The target is an Hpt domain-containing protein from Acidipila sp. EB88: MGYRPGMRDLRTGSTGNREVRGQRATPPQVPARSVPRKSYEPSFPALDPSTFGTLRRLLDETVLADTYREFLRQTRRRLEAALNAPAEQDVAHVLGHTLRGTAGMLGAAGLARVAAEFEAESLPETRFRALVQETLRGCTLLEAALREAHVAL

The starting binder is a nanobody, numbered sequentially along its chain: QVQLQESGGGLVQAGGSLRLSCAASGRISDMLAVGWYRQAPGKERELVATIAIFGLKYYADSVRGRFTIARDNAKNTVYLQMNSLNPEDTAVYYCNALAQGGGSGEIPAYWGQGTQVTVSS

The site is largely helical, with a hydrophobic stretch (target Leu55, Leu58, Leu59 and Val63), an acidic pair (Asp66 and Glu70), and a patch around Thr102 and Met105. All three of the nanobody's CDR loops reach it. Every structure and binding effect here comes from computation rather than measurement. Each variant is compared with the parent sequence, the best design up to that point.

## Variant 1: M31F and A52M

The predicted binding call for M31F with A52M is a gain. In CDR2, Ala52 only grazes target Val63 and Thr67, whereas the longer Met52 lies against Met7, Leu59 and Val63, plausibly filling hydrophobic space. In CDR1, Phe31 adds a faint touch on target Met105. The pose shifts, and both changes enter the parent sequence.

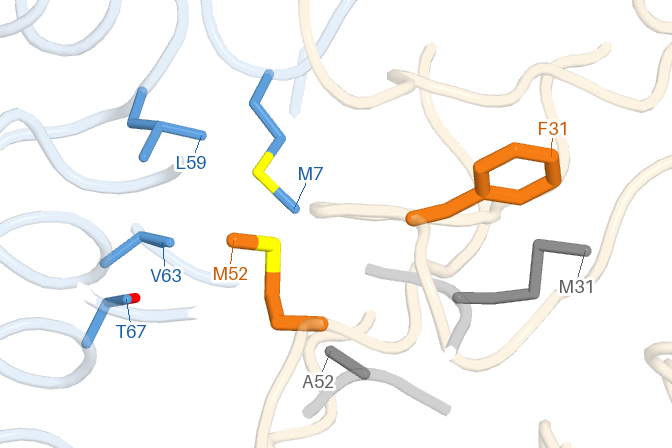
A52M and M31F with target Met7, Leu59, Val63 and Thr67; old side chains are gray, new ones orange and target residues blue. Throughout, dashed lines are the polar contacts of just the one model drawn; a bond that most other predictions lack is treated as absent in the text.

## Variant 2: L56F and Y59F

With L56F and Y59F, predicted affinity falls sharply. Binder Leu56 rests on target Asp66, and Phe56 also reaches Thr67 and Glu70, while position 59 makes no steady contact either way. Binder Phe54 loses target Leu106, so the bulkier neighbor may disturb CDR2's seating. Neither change is kept.

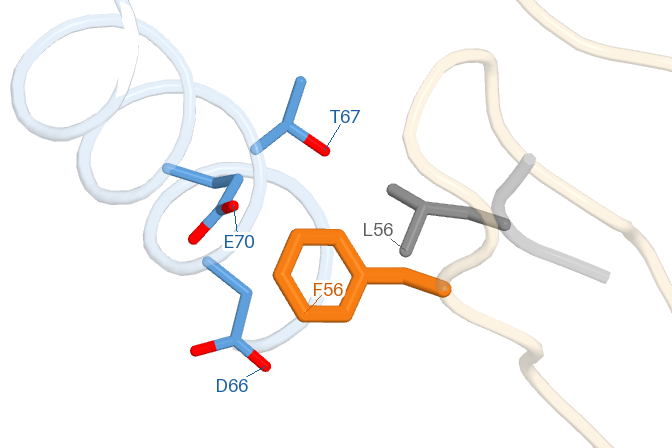
L56F with target Asp66, Thr67 and Glu70.

## Variant 3: D30R and A109G

Together, D30R and A109G probably improve binding. Asp30 in CDR1 merely brushes target Met105, but Arg30 lies along Gly101, Thr102 and Met105. These partners are uncharged, suggesting that arginine's reach matters. CDR3 position 109 trades light contacts with target Leu10 and Arg11 for Gly13 and Ser14. Both changes are carried forward.

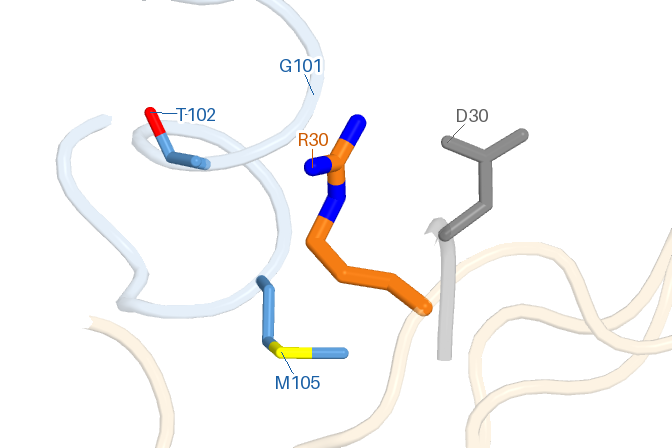
D30R with target Gly101, Thr102 and Met105.

## Variant 4: F31Y and Y58F

The modelled grip of the F31Y, Y58F variant loosens greatly. Binder Tyr58 leans on target Val63 and hydrogen-bonds to Asp66. Phe58 contacts both but lacks the hydroxyl for that bond, a likely cost. Binder Tyr31 also leaves target Met105, and binder Met52 slips off Met7 and Leu59. The parent sequence stands.

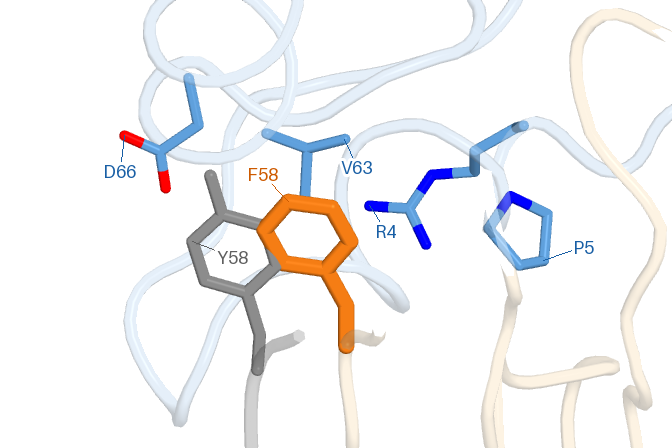
Y58F with target Arg4, Pro5, Val63 and Asp66.

## Variant 5: Y58K and I107V

The model suggests that Y58K and I107V leave affinity far lower than before. Binder Lys58 keeps target Val63 but, despite its positive charge, does not replace tyrosine's bond to Asp66. The nanobody takes a different pose, with CDR3 position 107 moving from target Met105 to Thr54, Leu55 and Leu58. Both changes are dropped.

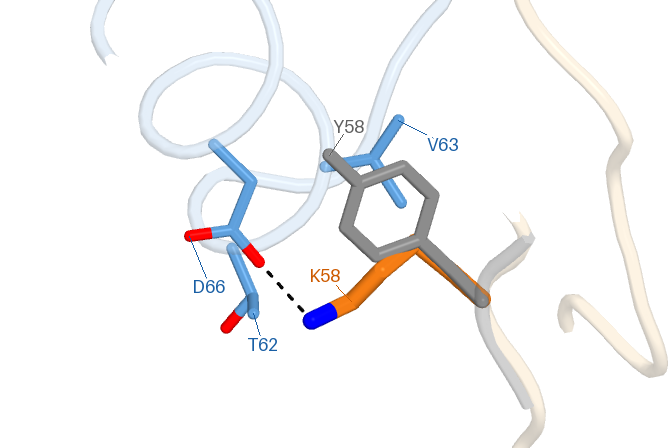
Y58K with target Thr62, Val63 and Asp66, the old binder overlaid on the new pose.

## Variant 6: Y59I and Q100R

For Y59I with Q100R, the computed call is a large loss. In the parent sequence, CDR3's Gln100 sits against target Met105, and binder Tyr59 has no steady partner. The variant cannot be placed reliably, so contacts cannot explain the result. Neither change is retained.

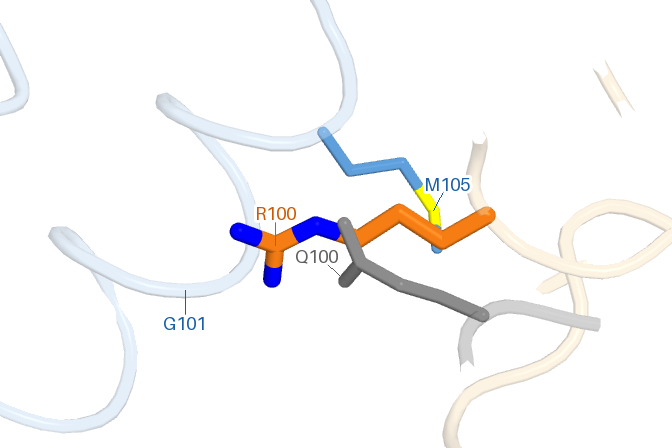
Q100R with target Gly101 and Met105, the variant overlaid on the earlier pose.

## Variant 7: R30D and I53H

Given R30D and I53H, affinity is expected to drop steeply. They remove the binder arginine lying along target Gly101, Thr102 and Met105, and the CDR2 isoleucine skimming Thr67, Thr102 and Met105. No dependable pose emerges, though more polar or shorter replacements may suit this patch poorly. The parent sequence is unchanged.

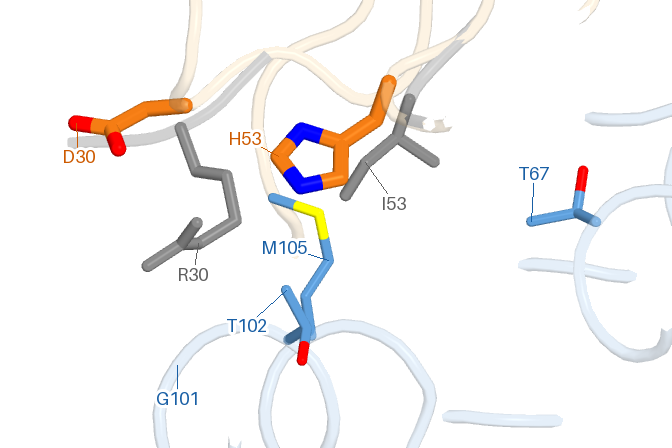
I53H and R30D with target Thr67, Gly101, Thr102 and Met105, the variant overlaid on the earlier pose.

## Variant 8: R30K and Y58K

Combining R30K and Y58K probably impairs binding severely. Binder Lys30 preserves arginine's charge but only grazes target Met105, giving up Gly101 and Thr102. Binder Lys58 again holds target Val63 without bonding to Asp66, and the pose differs. Positive charge alone seems insufficient, and both changes are discarded.

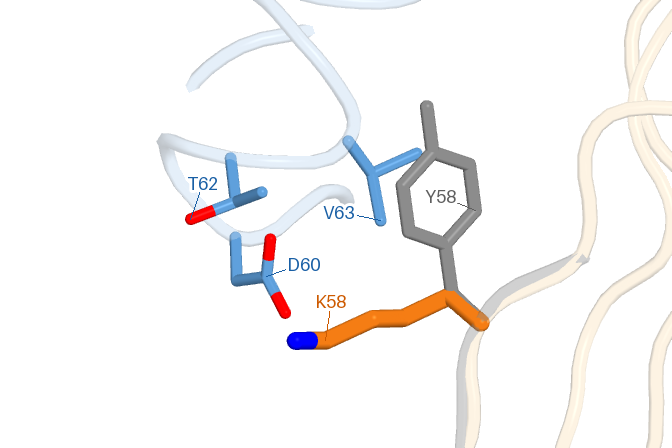
Y58K with target Asp60, Thr62 and Val63, the old binder overlaid on the new pose.

## Variant 9: R30L and F31S

With R30L and F31S, the predicted grip loosens. Binder Leu30 retains only a light touch on target Met105, while Ser31 brushes it much as Phe31 does. Leucine, like aspartate and lysine, fails to match arginine's coverage, which may explain the decline. The parent sequence stays.

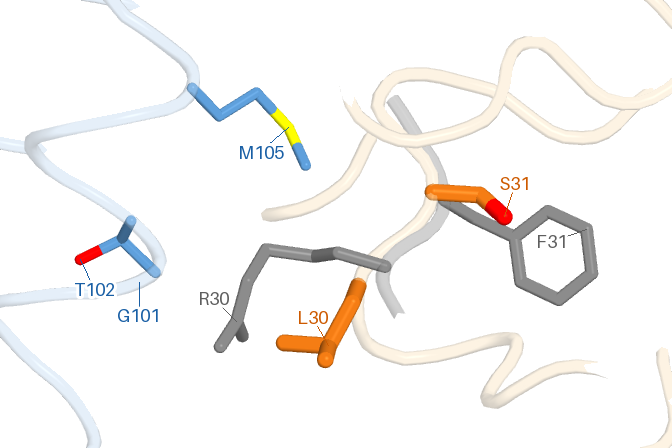
R30L and F31S with target Gly101, Thr102 and Met105.

## Variant 10: G109N and Y110E

According to the model, G109N and Y110E leave affinity much lower. Binder Asn109 loses glycine's slight contacts with target Gly13 and Ser14, and position 110 has no steady partner before or after. Binder Phe54 also leaves target Thr67. These small differences hardly explain the result, and neither change is kept.

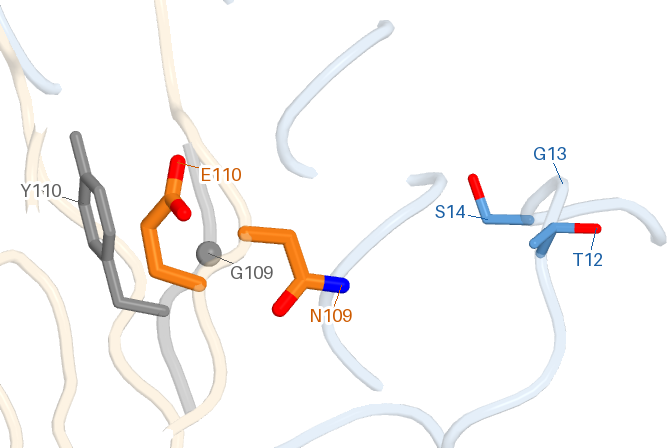
G109N and Y110E with target Thr12, Gly13 and Ser14.

## Variant 11: V34M and P108E

The predicted call for V34M with P108E is a gain. Neither original residue has a steady contact, but CDR1's Met34 now brushes target Tyr3, and CDR3's Glu108 brushes Thr12. As the pose shifts, binder Ala33 and Tyr37 meet target Tyr3, while binder Met52 leaves Met7. Any benefit may be indirect. Both changes join the parent sequence.

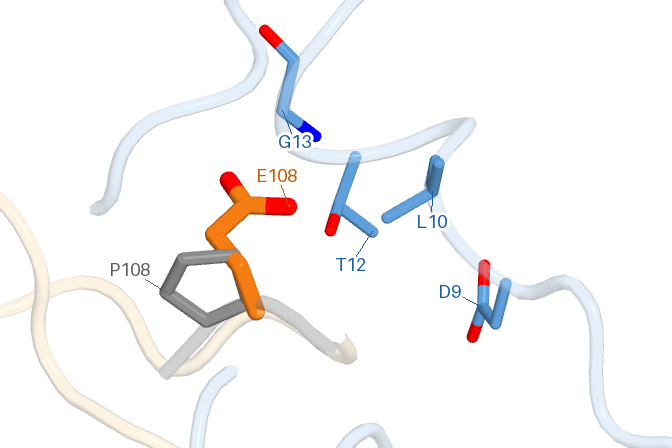
P108E with target Asp9, Leu10, Thr12 and Gly13, the old binder overlaid on the new pose.

## Variant 12: A33R and F54V

With A33R and F54V, affinity will probably increase. Binder position 33 leaves target Tyr3 and lightly meets Leu58 and Leu59. Binder Val54 keeps phenylalanine's contacts with target Thr67, Glu70 and Phe71, loses Leu106, and hydrogen-bonds to Gln74 through its backbone.

The smaller side chain may let CDR2 settle closer, since binder Ile53 now presses on target Thr102 and binder Leu56 on Glu70. Both changes are adopted.

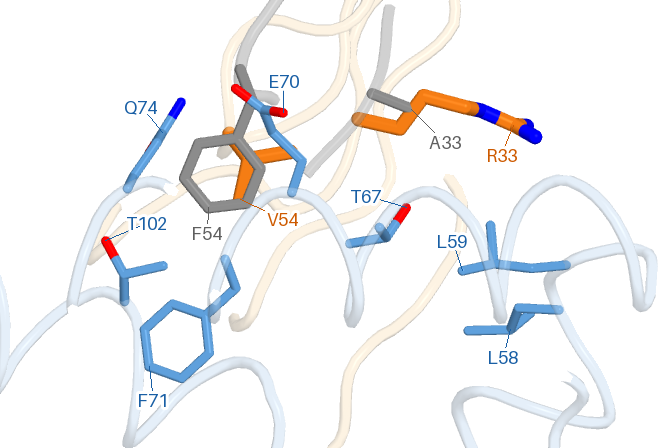
F54V and A33R with target Leu58, Leu59, Thr67, Glu70, Phe71, Gln74 and Thr102.

## Variant 13: R33I and I107T

R33I with I107T probably weakens binding greatly. Binder Ile33 has no steady contact. Binder Ile107 rests against target Leu58 and Met105, but in a different pose Thr107 only skims Ser34, Val35 and Met105. Both smaller residues tried here accompany a changed pose, suggesting isoleucine's bulk helps seat CDR3. The parent sequence stands.

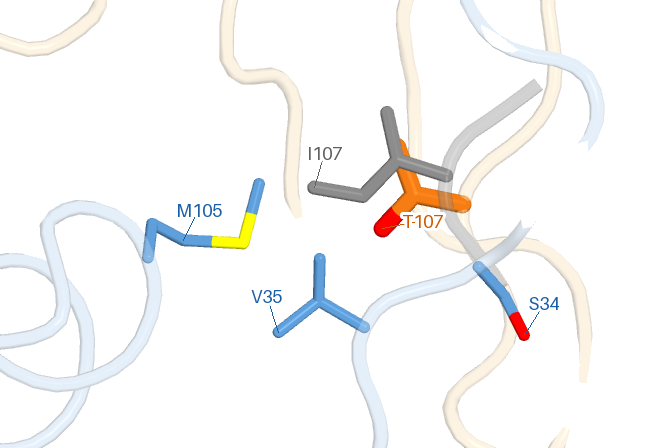
I107T with target Ser34, Val35 and Met105, the old binder overlaid on the new pose.

## Variant 14: L56I and L98Q

The computed grip of the L56I, L98Q variant slackens considerably. Binder Ile56 gives up target Asp66 and Glu70 for a faint touch on Thr67. In CDR3, polar Gln98 abandons target Leu58, a natural partner for leucine, and just reaches Leu10. Binder Gln100 and Ile107 also lose target Met105. Both changes are dropped.

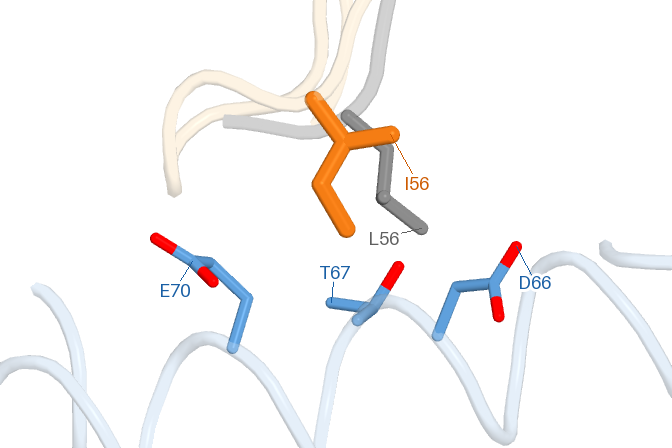
L56I with target Asp66, Thr67 and Glu70, the old binder overlaid on the new pose.

## Variant 15: F31I and I53N

The model suggests that F31I and I53N reduce affinity sharply. Binder Ile31 loses the light contact with target Met105. Binder Ile53 fits against target Thr102 and Met105, whereas Asn53 only grazes Gly101 and Thr102 in a different pose. As with histidine, added polarity may be unwelcome here. Neither change is kept.

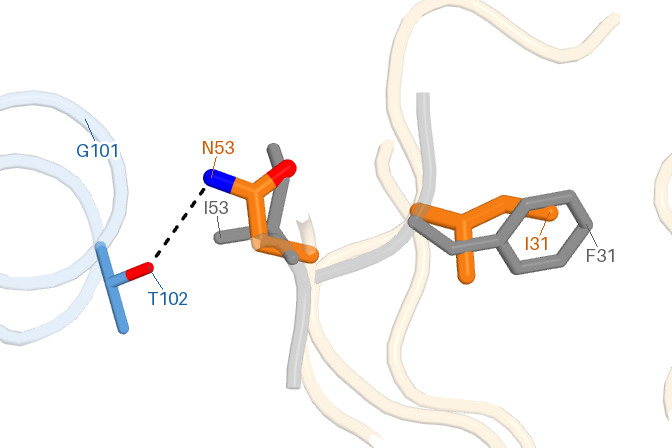
I53N and F31I with target Gly101 and Thr102, the old binder overlaid on the new pose.

## What the target wants

Variant 12 is the best design, with a confidently modelled interface and far better predicted binding than the start. It carries D30R, M31F, A33R, V34M, A52M, F54V, P108E and A109G.

Its sequence is: QVQLQESGGGLVQAGGSLRLSCAASGRISRFLRMGWYRQAPGKERELVATIMIVGLKYYADSVRGRFTIARDNAKNTVYLQMNSLNPEDTAVYYCNALAQGGGSGEIEGYWGQGTQVTVSS

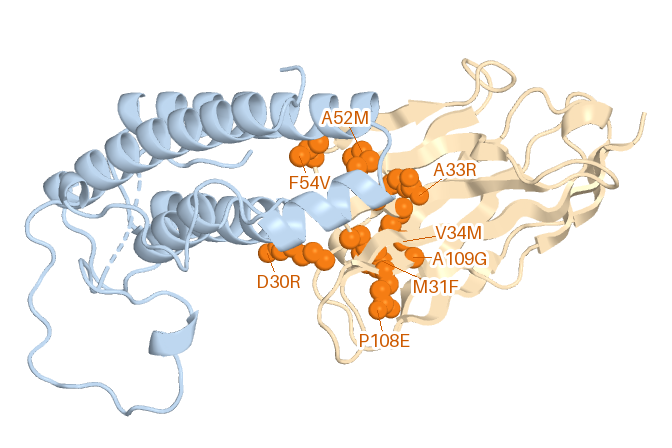
The final complex, with the target pale blue, the binder pale orange and changed side chains as orange spheres.

Because changes come in pairs, preferences at single positions remain inferences. The predictions favor nonpolar side chains over the target's hydrophobic surface: binder Leu32 against Leu55, Leu59 and Met105, Met52 against Leu59 and Val63, Ile53 against Thr102 and Met105, Leu98 against Leu58, and Ile107 against Leu58 and Met105. Binder Arg30 and Gln100 add long side chains beside target Gly101 and Met105, respectively.

Along the target's more polar stretch, they favor a compact binder Val54 with its backbone bonded to Gln74, Leu56 against Asp66 and Glu70, and Tyr58 with its hydroxyl available to Asp66. They argue against replacing binder Arg30 or Tyr58, reshaping Leu56, shrinking Ile107, or putting polar residues at binder positions 53 and 98.